User: A leucine on a loop of the target lies against a helix of the starting binder. The target is a phage baseplate plug family protein from Telmatospirillum sp. J64-1, or possibly one domain of it.

Target sequence: MSFYDIPLSGLPESFTIRLGGQDYRLTLRWCDAPEGGWLLDLAEAEGATLAAGLPLLPGVDLLAGHAHLGVGGKLWCHSPGGLPPGPGDLGTSAQLIFETDDEEDMP

Starting minibinder, 74 residues: ESLLEILNRYIKEGRLEEALSMVSDPRLRIFIERMISLKEKNEGEPFPINFSLKEDEDGEIFIEKEPILRPKSN

Modelled complex:
């Protein structure tokens, strides 16, 4: 079992990342609404959306309920006090962590 | 040369204050001010940027950054 920090800029961003031996596109968006916060979109590297609007909630696997996508691991948000990250928290006080049973680059 | 292209050049050169001085759009100003704040929080390191500012279909500003093909373990 291995844990990998996903580097984040702290700003709304999009990038390709290899998770569980497969390439995906992650997009981090800020929803400026009362029930808003940081949202994660997951897509295939080629652009096809797999899941959208996943809230960054600490303490839960963000991919729970999406096991059919076969990402090959769990995705966690760590944030101070167990609270959803605020607008300035990503990449500083809050982190995205990928948990997998495989070594990086292993099938 | 578009405004976003000019801003991207200034930001990659670490000239965030100059980039801010060029912009009146509140969304872009807030975005650049946040970049300045994050850079100050990371004292001693420039904001590590191989990225481009982009605009999505809804007009929202975001960063496109380099692929992360080998995440590092701690």

How do they fit together?

Model: All structures and outcomes here are model predictions, untested by experiment. That leucine is the target's Leu11, covered by the binder's third helix. The binder's second strand pairs with the target's backbone around Ser14, and its tail reaches the target's Tyr4 and Asp5. Changed residues are always the binder's, and the partners I name for them are the target's.

User: What happens with Glu45 to Arg, Lys65 to Tyr and Lys72 to Arg?

Model: Computed binding goes down sharply. Originally, Lys65 forms a salt bridge with Glu13, Lys72 grazes Tyr4 and Asp5, and Glu45 has no lasting partner. The variant cannot be placed reliably on the target, so contacts offer no explanation. The starting design remains the incumbent, the best so far.

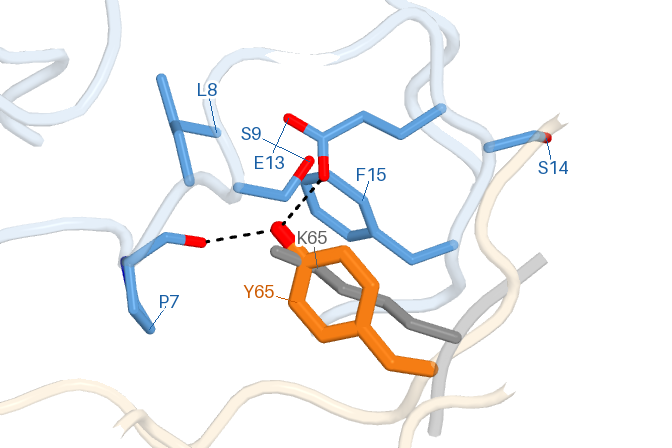
Lys65 to Tyr near the target's Pro7, Glu13 and Phe15, with the old side chain gray, the new one orange and target residues blue. Dashes in these pictures mark polar contacts in a single prediction; the discussion ignores those that don't recur across predictions.

User: What about Phe62 to Trp, Pro67 to Ala and Lys72 to Arg?

Model: These are predicted to boost binding, and all three carry forward. The pose shifts. On the strand, Trp62 keeps Pro12 and Glu13, leaves Ser14 and reaches Thr27 and Arg29. Ala67 has the backbone NH that proline lacks, hydrogen-bonds with Thr16, and touches Pro7, Phe15 and Ile17. In the tail, Arg72 lies along Phe3, Tyr4 and Ile97, with a salt bridge to Asp5 and a hydrogen bond to Gln95. Each is a plausible gain, but none can be credited alone.

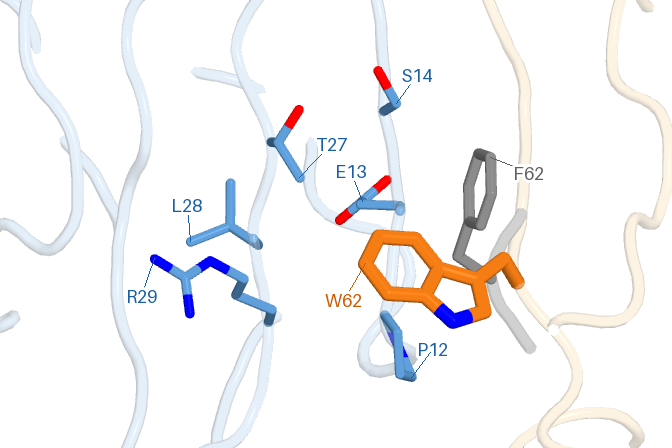
Phe62 to Trp beside the target's Pro12, Glu13, Thr27 and Arg29.

User: And Arg27 to Tyr, Ile63 to Val and Arg72 to Leu?

Model: The variant is inferior by the score. Leu72 keeps the nonpolar contacts but cannot make arginine's bonds to Asp5 and Gln95. On the helix, Tyr27 still touches Pro87 but loses the hydrogen bond to its backbone and the contact with Leu11. Val63 keeps isoleucine's partners, so the lost polar bonds are the likelier cause.

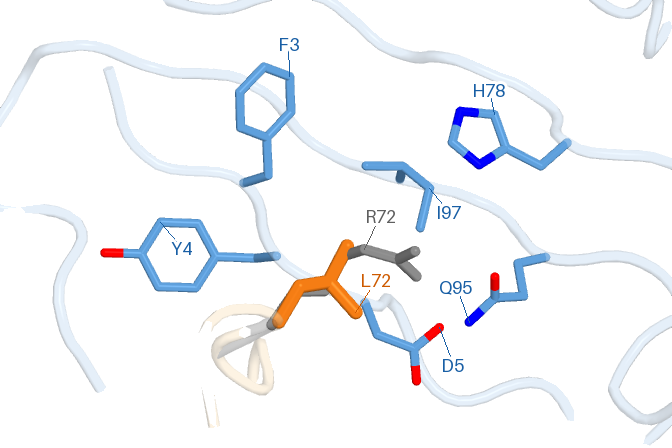
Arg72 to Leu near the target's Phe3, Asp5, Gln95 and Ile97.

User: Suppose we take Trp62 to Phe with Ile63 to Val?

Model: That pair is predicted to be deleterious. Phe62 touches Pro12 and Ser14 but gives up Glu13, Thr27 and Arg29, while Val63 loses Ser9. Backbone pairing at 63 survives, suggesting that the smaller side chains cover too little surface.

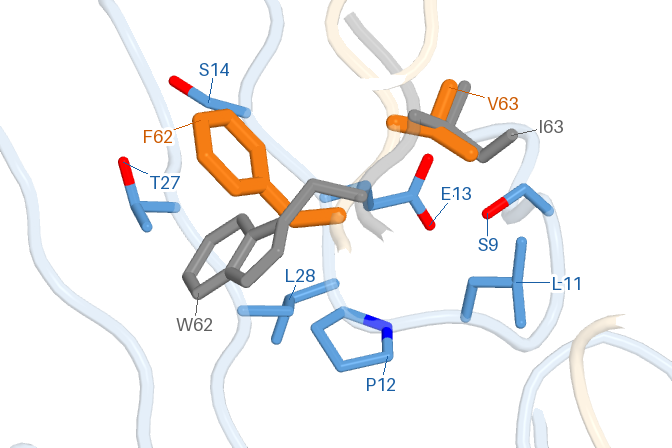
Ile63 to Val and Trp62 to Phe near the target's Ser9, Pro12, Glu13 and Thr27.

User: How does Lys65 to Tyr fare alone?

Model: Computed binding goes down. Tyrosine keeps the hydrogen bond to Pro7's backbone and adds backbone pairing with Thr16, but replaces the Glu13 salt bridge with a hydrogen bond and ring contact. In this setting, the gains may not repay the lost charge pairing.

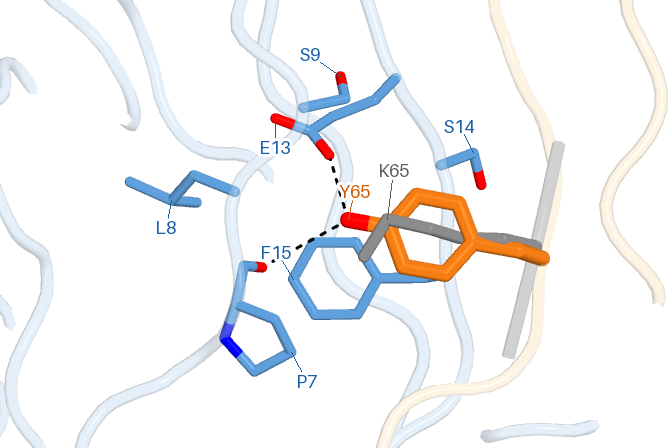
Lys65 to Tyr beside the target's Pro7, Glu13 and Phe15.

User: What do Leu28 to Tyr and Trp62 to Val do?

Model: They are predicted to diminish binding. Tyr28, on the helix, loses leucine's contact with Leu11, and little Val62 retains only Pro12. The binder's Arg34 also loses hydrogen bonds to the backbones of Leu8 and Gly91. Poorer coverage at either changed position could be responsible.

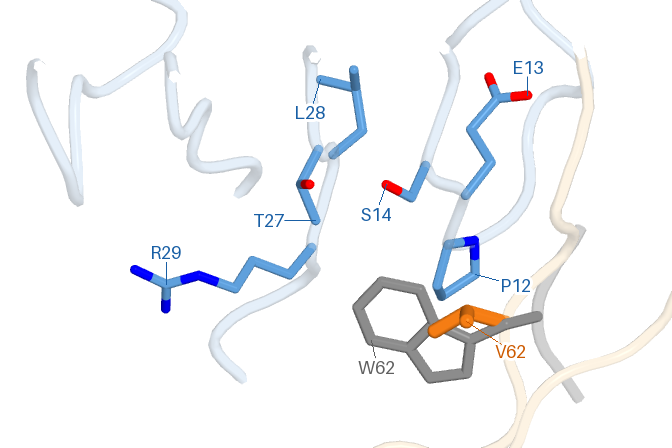
Trp62 to Val near the target's Pro12, Thr27 and Arg29.

User: And Asp58 to Lys?

Model: It is predicted to be neutral, so the incumbent stays. Neither side chain at this loop position has a persistent partner, which probably explains why reversing the charge matters so little.

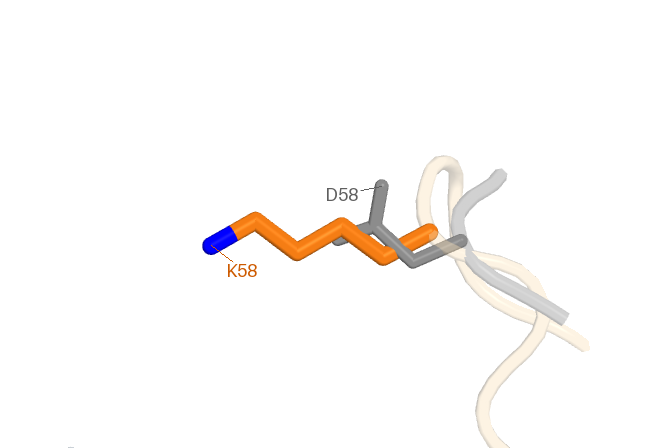
Asp58 to Lys, with no target residue close enough to be drawn.

User: What about Phe31 to Arg, Glu60 to Lys and Arg72 to Val?

Model: The combination is predicted to be severely damaging. Val72 loses Ile97 as well as the bonds to Asp5 and Gln95. Arg31 leaves Ser9 and puts a charge beside nonpolar Leu11, while Lys60 touches Pro12 as glutamate does. The binder's Arg34 again loses its bonds to Leu8 and Gly91. Weakening helix and tail together may explain the large drop.

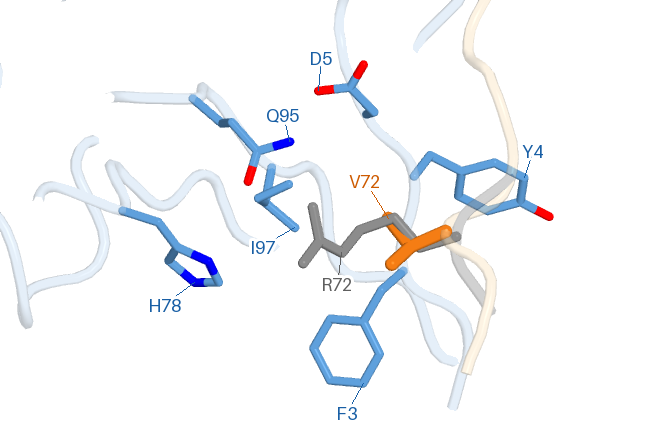
Arg72 to Val near the target's Phe3, Asp5, Gln95 and Ile97.

User: What does Pro48 to Ile do?

Model: Computed binding goes up, and Ile48 joins the incumbent. Proline at this loop position makes no lasting contact, whereas isoleucine reaches Pro7. That hydrophobic contact plausibly outweighs two losses elsewhere: the binder's Arg34 lets go of Ser9's backbone, and its Ala67 leaves Ile17.

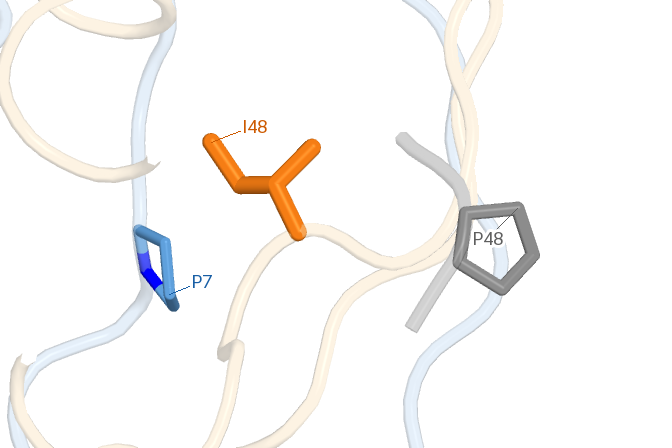
Pro48 to Ile beside the target's Pro7, with the old binder laid onto the new pose.

User: How about Arg34 to Gln, Glu64 to Gln and Glu66 to Asp?

Model: By the score, this variant is far inferior. Gln34, on the helix, loses arginine's hydrogen bonds to the Leu8 and Gly91 backbones. On the strand, uncharged Gln64 gives up the Arg25 salt bridge. Asp66 turns a marginal contact with Thr16 into a hydrogen bond, apparently too little compensation.

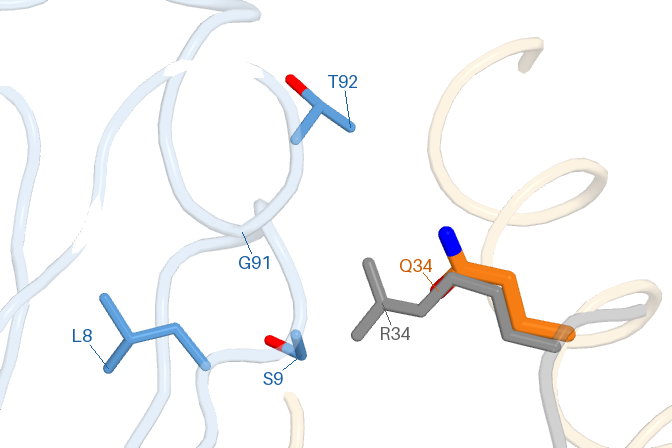
Arg34 to Gln near the target's Leu8, Ser9 and Gly91.

User: And Leu28 to Glu, Ile63 to Ser and Leu69 to Met?

Model: They are predicted to diminish binding greatly. Ser63 hydrogen-bonds to Ser9 and Glu13 but loses isoleucine's nonpolar contacts and backbone pairing with Ser14. Glu28 brings a charge against Leu11, and the binder's Glu64 parts from Arg25. In the tail, Met69 keeps leucine's partners, including Tyr4, Ile17 and Phe98, so suspicion falls on the polar replacements.

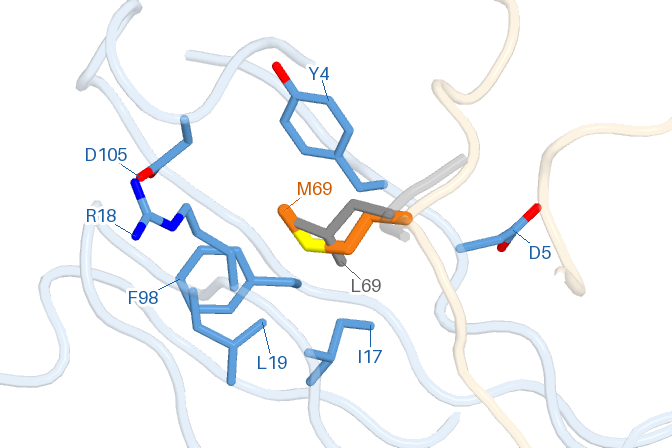
Leu69 to Met among the target's Tyr4, Ile17, Leu19 and Phe98.

User: What if Ile63 to Val comes with Glu64 to Gln?

Model: Computed binding goes down. Val63 maintains the strand pairing but loses Glu13, and Gln64 only brushes Ser14 where glutamate pairs with Arg25. Both the lost bulk and the lost charge could contribute.

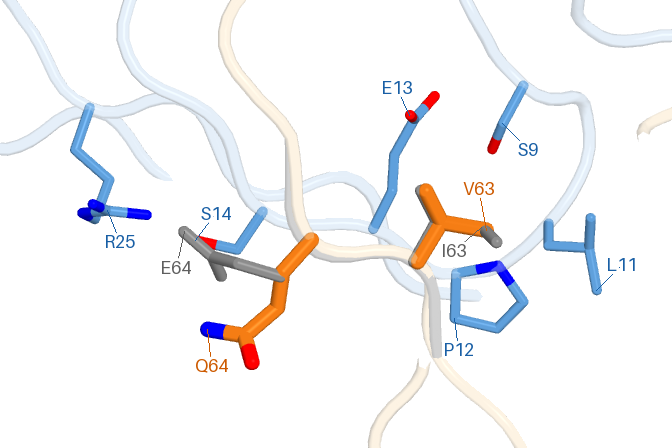
Ile63 to Val and Glu64 to Gln near the target's Glu13, Ser14 and Arg25.

User: And Ile68 to Arg?

Model: It is predicted to be tolerated, with no real gain, so Ile68 stays. In the incumbent, this tail residue touches only Pro107, at the target's very end. Arginine instead skims Asp5, Pro7 and Ile17. Neither seems to contribute much.

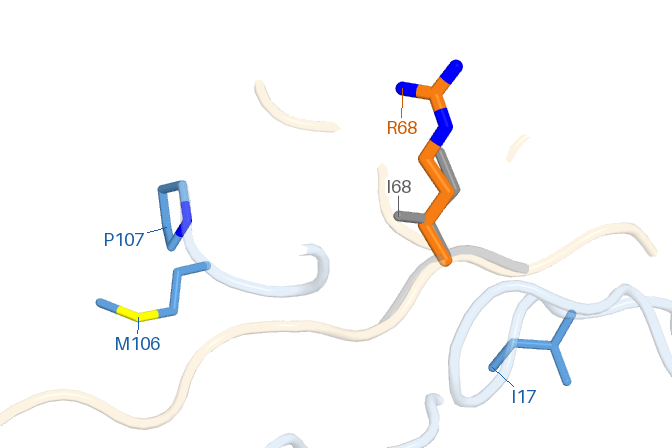
Ile68 to Arg near the target's Ile17, Met106 and Pro107.

User: What comes of Leu69 to Val, Arg70 to Ser and Arg72 to Trp?

Model: This set is predicted to be deleterious. The shorter Val69 no longer reaches Leu19 or Phe98. Ser70 and Trp72 keep their backbone hydrogen bonds, but each forfeits a salt bridge to Asp5, although tryptophan retains Gln95 and adds His78. The tail appears to need hydrophobic reach, positive charge or both.

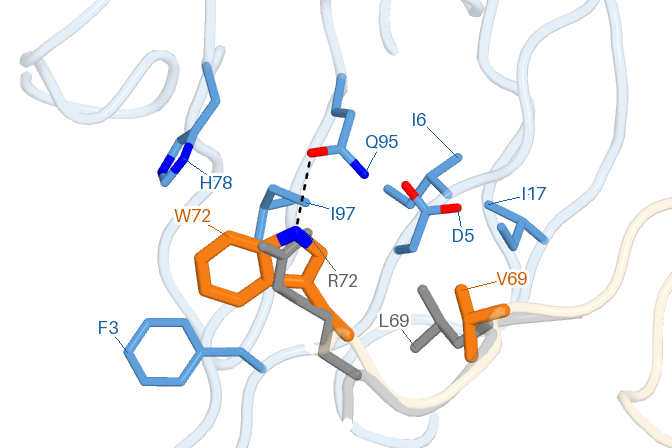
Arg72 to Trp and Leu69 to Val near the target's Phe3, Asp5, Ile17 and Ile97.

User: What about Leu28 to Phe and Phe47 to Met?

Model: Computed binding falls steeply. Phe28 still touches Leu11, and Met47, in a loop, loses only a faint contact with Pro7. Elsewhere, the binder's Arg34 loses Gly91 and its Arg70 loses the Asp5 salt bridge. The changes might disturb the binder's own packing, but local contacts do not explain so large a drop.

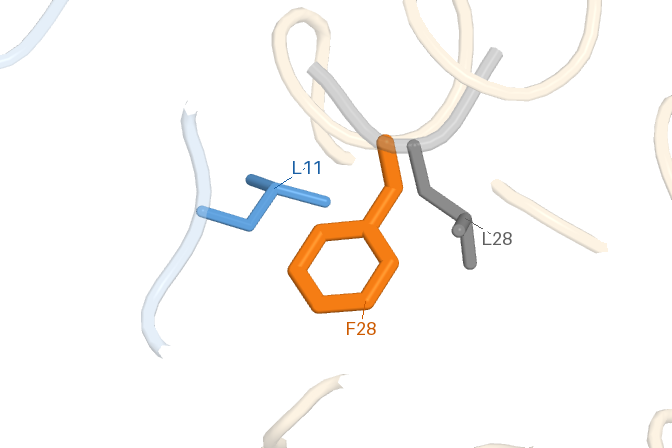
Leu28 to Phe beside the target's Leu11.

User: And Arg27 to Asp, Glu64 to Asp and Ala67 to Val?

Model: The variant is inferior by the score. Asp64 preserves the Arg25 salt bridge, and Val67 adds Ile17 to alanine's contacts. However, the short, acidic Asp27 loses Leu11 and Pro87, and the binder's Arg70 loses its salt bridge to Asp5. Those losses seem the likelier cause.

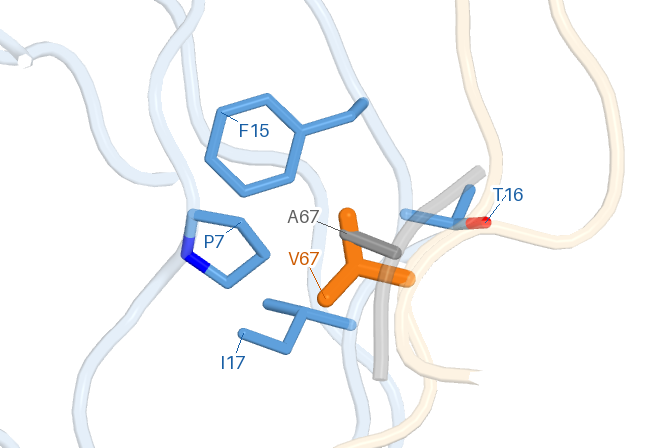
Ala67 to Val near the target's Pro7, Phe15, Thr16 and Ile17.

User: How do Arg27 to Met, Arg34 to Asn and Phe47 to Asn fare?

Model: They are predicted to be highly damaging. Met27 touches Leu11, Trp38 and Pro87 but lacks arginine's hydrogen bond. Asn34 loses the Leu8 and Gly91 bonds, probably being too short. Asn47 grazes Pro7 as phenylalanine does, yet the binder's Ile48 leaves Pro7 and its Trp62 leaves Thr27 and Arg29, suggesting a broader disturbance.

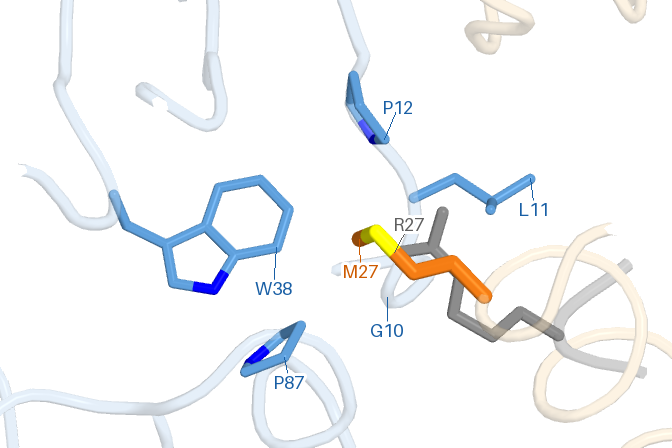
Arg27 to Met near the target's Leu11, Trp38 and Pro87.

User: What about Glu45 to Arg with Lys65 to Tyr?

Model: The pair is predicted to be advantageous and becomes part of the incumbent. Tyr65 again trades the Glu13 salt bridge for a hydrogen bond and ring contact and pairs with Thr16, but now bonds to Ser9's backbone as well as Pro7's. The binder's Ile30 and Arg34 settle against Leu11 as its Arg27 withdraws. Loop position 45 has no steady partner before or after.

Both changes appear in the first variant, and Tyr65 alone lowers computed binding on an earlier incumbent. Context evidently matters: Ile48, now present, or an indirect effect of Arg45 may help, but these variants cannot separate them.

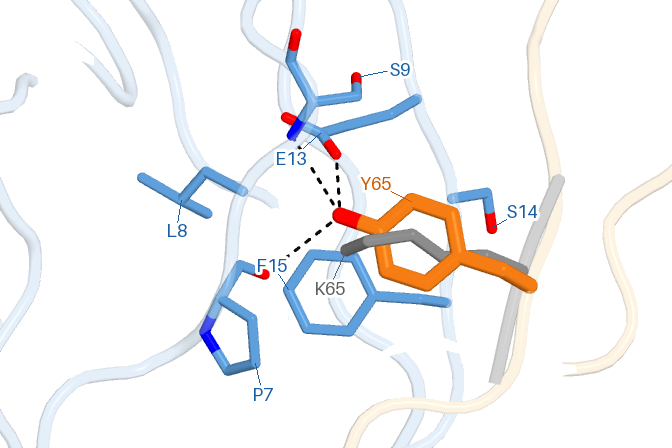
Lys65 to Tyr beside the target's Pro7, Ser9, Glu13 and Phe15.

User: Which design is best overall?

Model: That last variant, with Arg45, Ile48, Trp62, Tyr65, Ala67 and Arg72. Its predicted binding is far better than the starting design's, and its interface is modelled with confidence.

Final sequence: ESLLEILNRYIKEGRLEEALSMVSDPRLRIFIERMISLKEKNEGRPFIINFSLKEDEDGEIWIEYEAILRPRSN

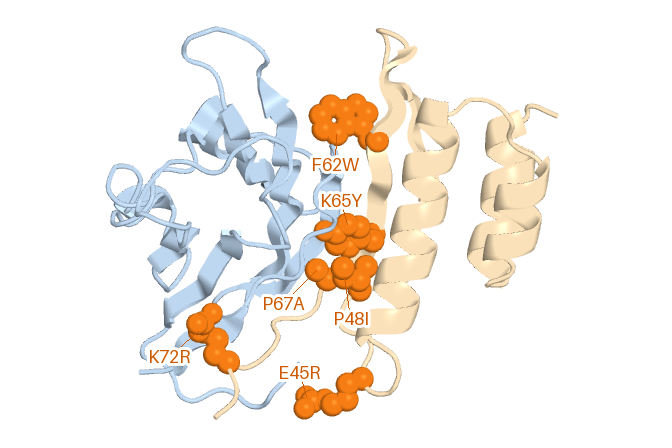
The final complex, with the target pale blue, the binder pale orange and side chains that differ from the start as orange spheres.

User: What does this target want from a binder?

Model: The predictions favor a strand that pairs with the target's backbone at Pro12, Ser14 and Thr16. Along it, they favor a broad aromatic at binder position 62, isoleucine at 63, an acid at 64 and a small residue with a free backbone NH at 67. Tyr65 is favored only in the final setting.

In the tail, they favor a leucine-sized hydrophobe at 69 and arginines at 70 and 72 for the target's Asp5. Around the target's Pro7 to Leu11, they favor hydrophobic binder residues at 31, 47 and 48, with Arg34 bonding to the target's backbone. Binder positions 58 and 68 each tolerate the one change tried.

They disfavor shrinking binder residues 62, 63 or 69, removing the charge at 34, 64, 70 or 72, and replacing Leu28 or Phe47. Those warnings come from combined changes, so each position's share remains uncertain.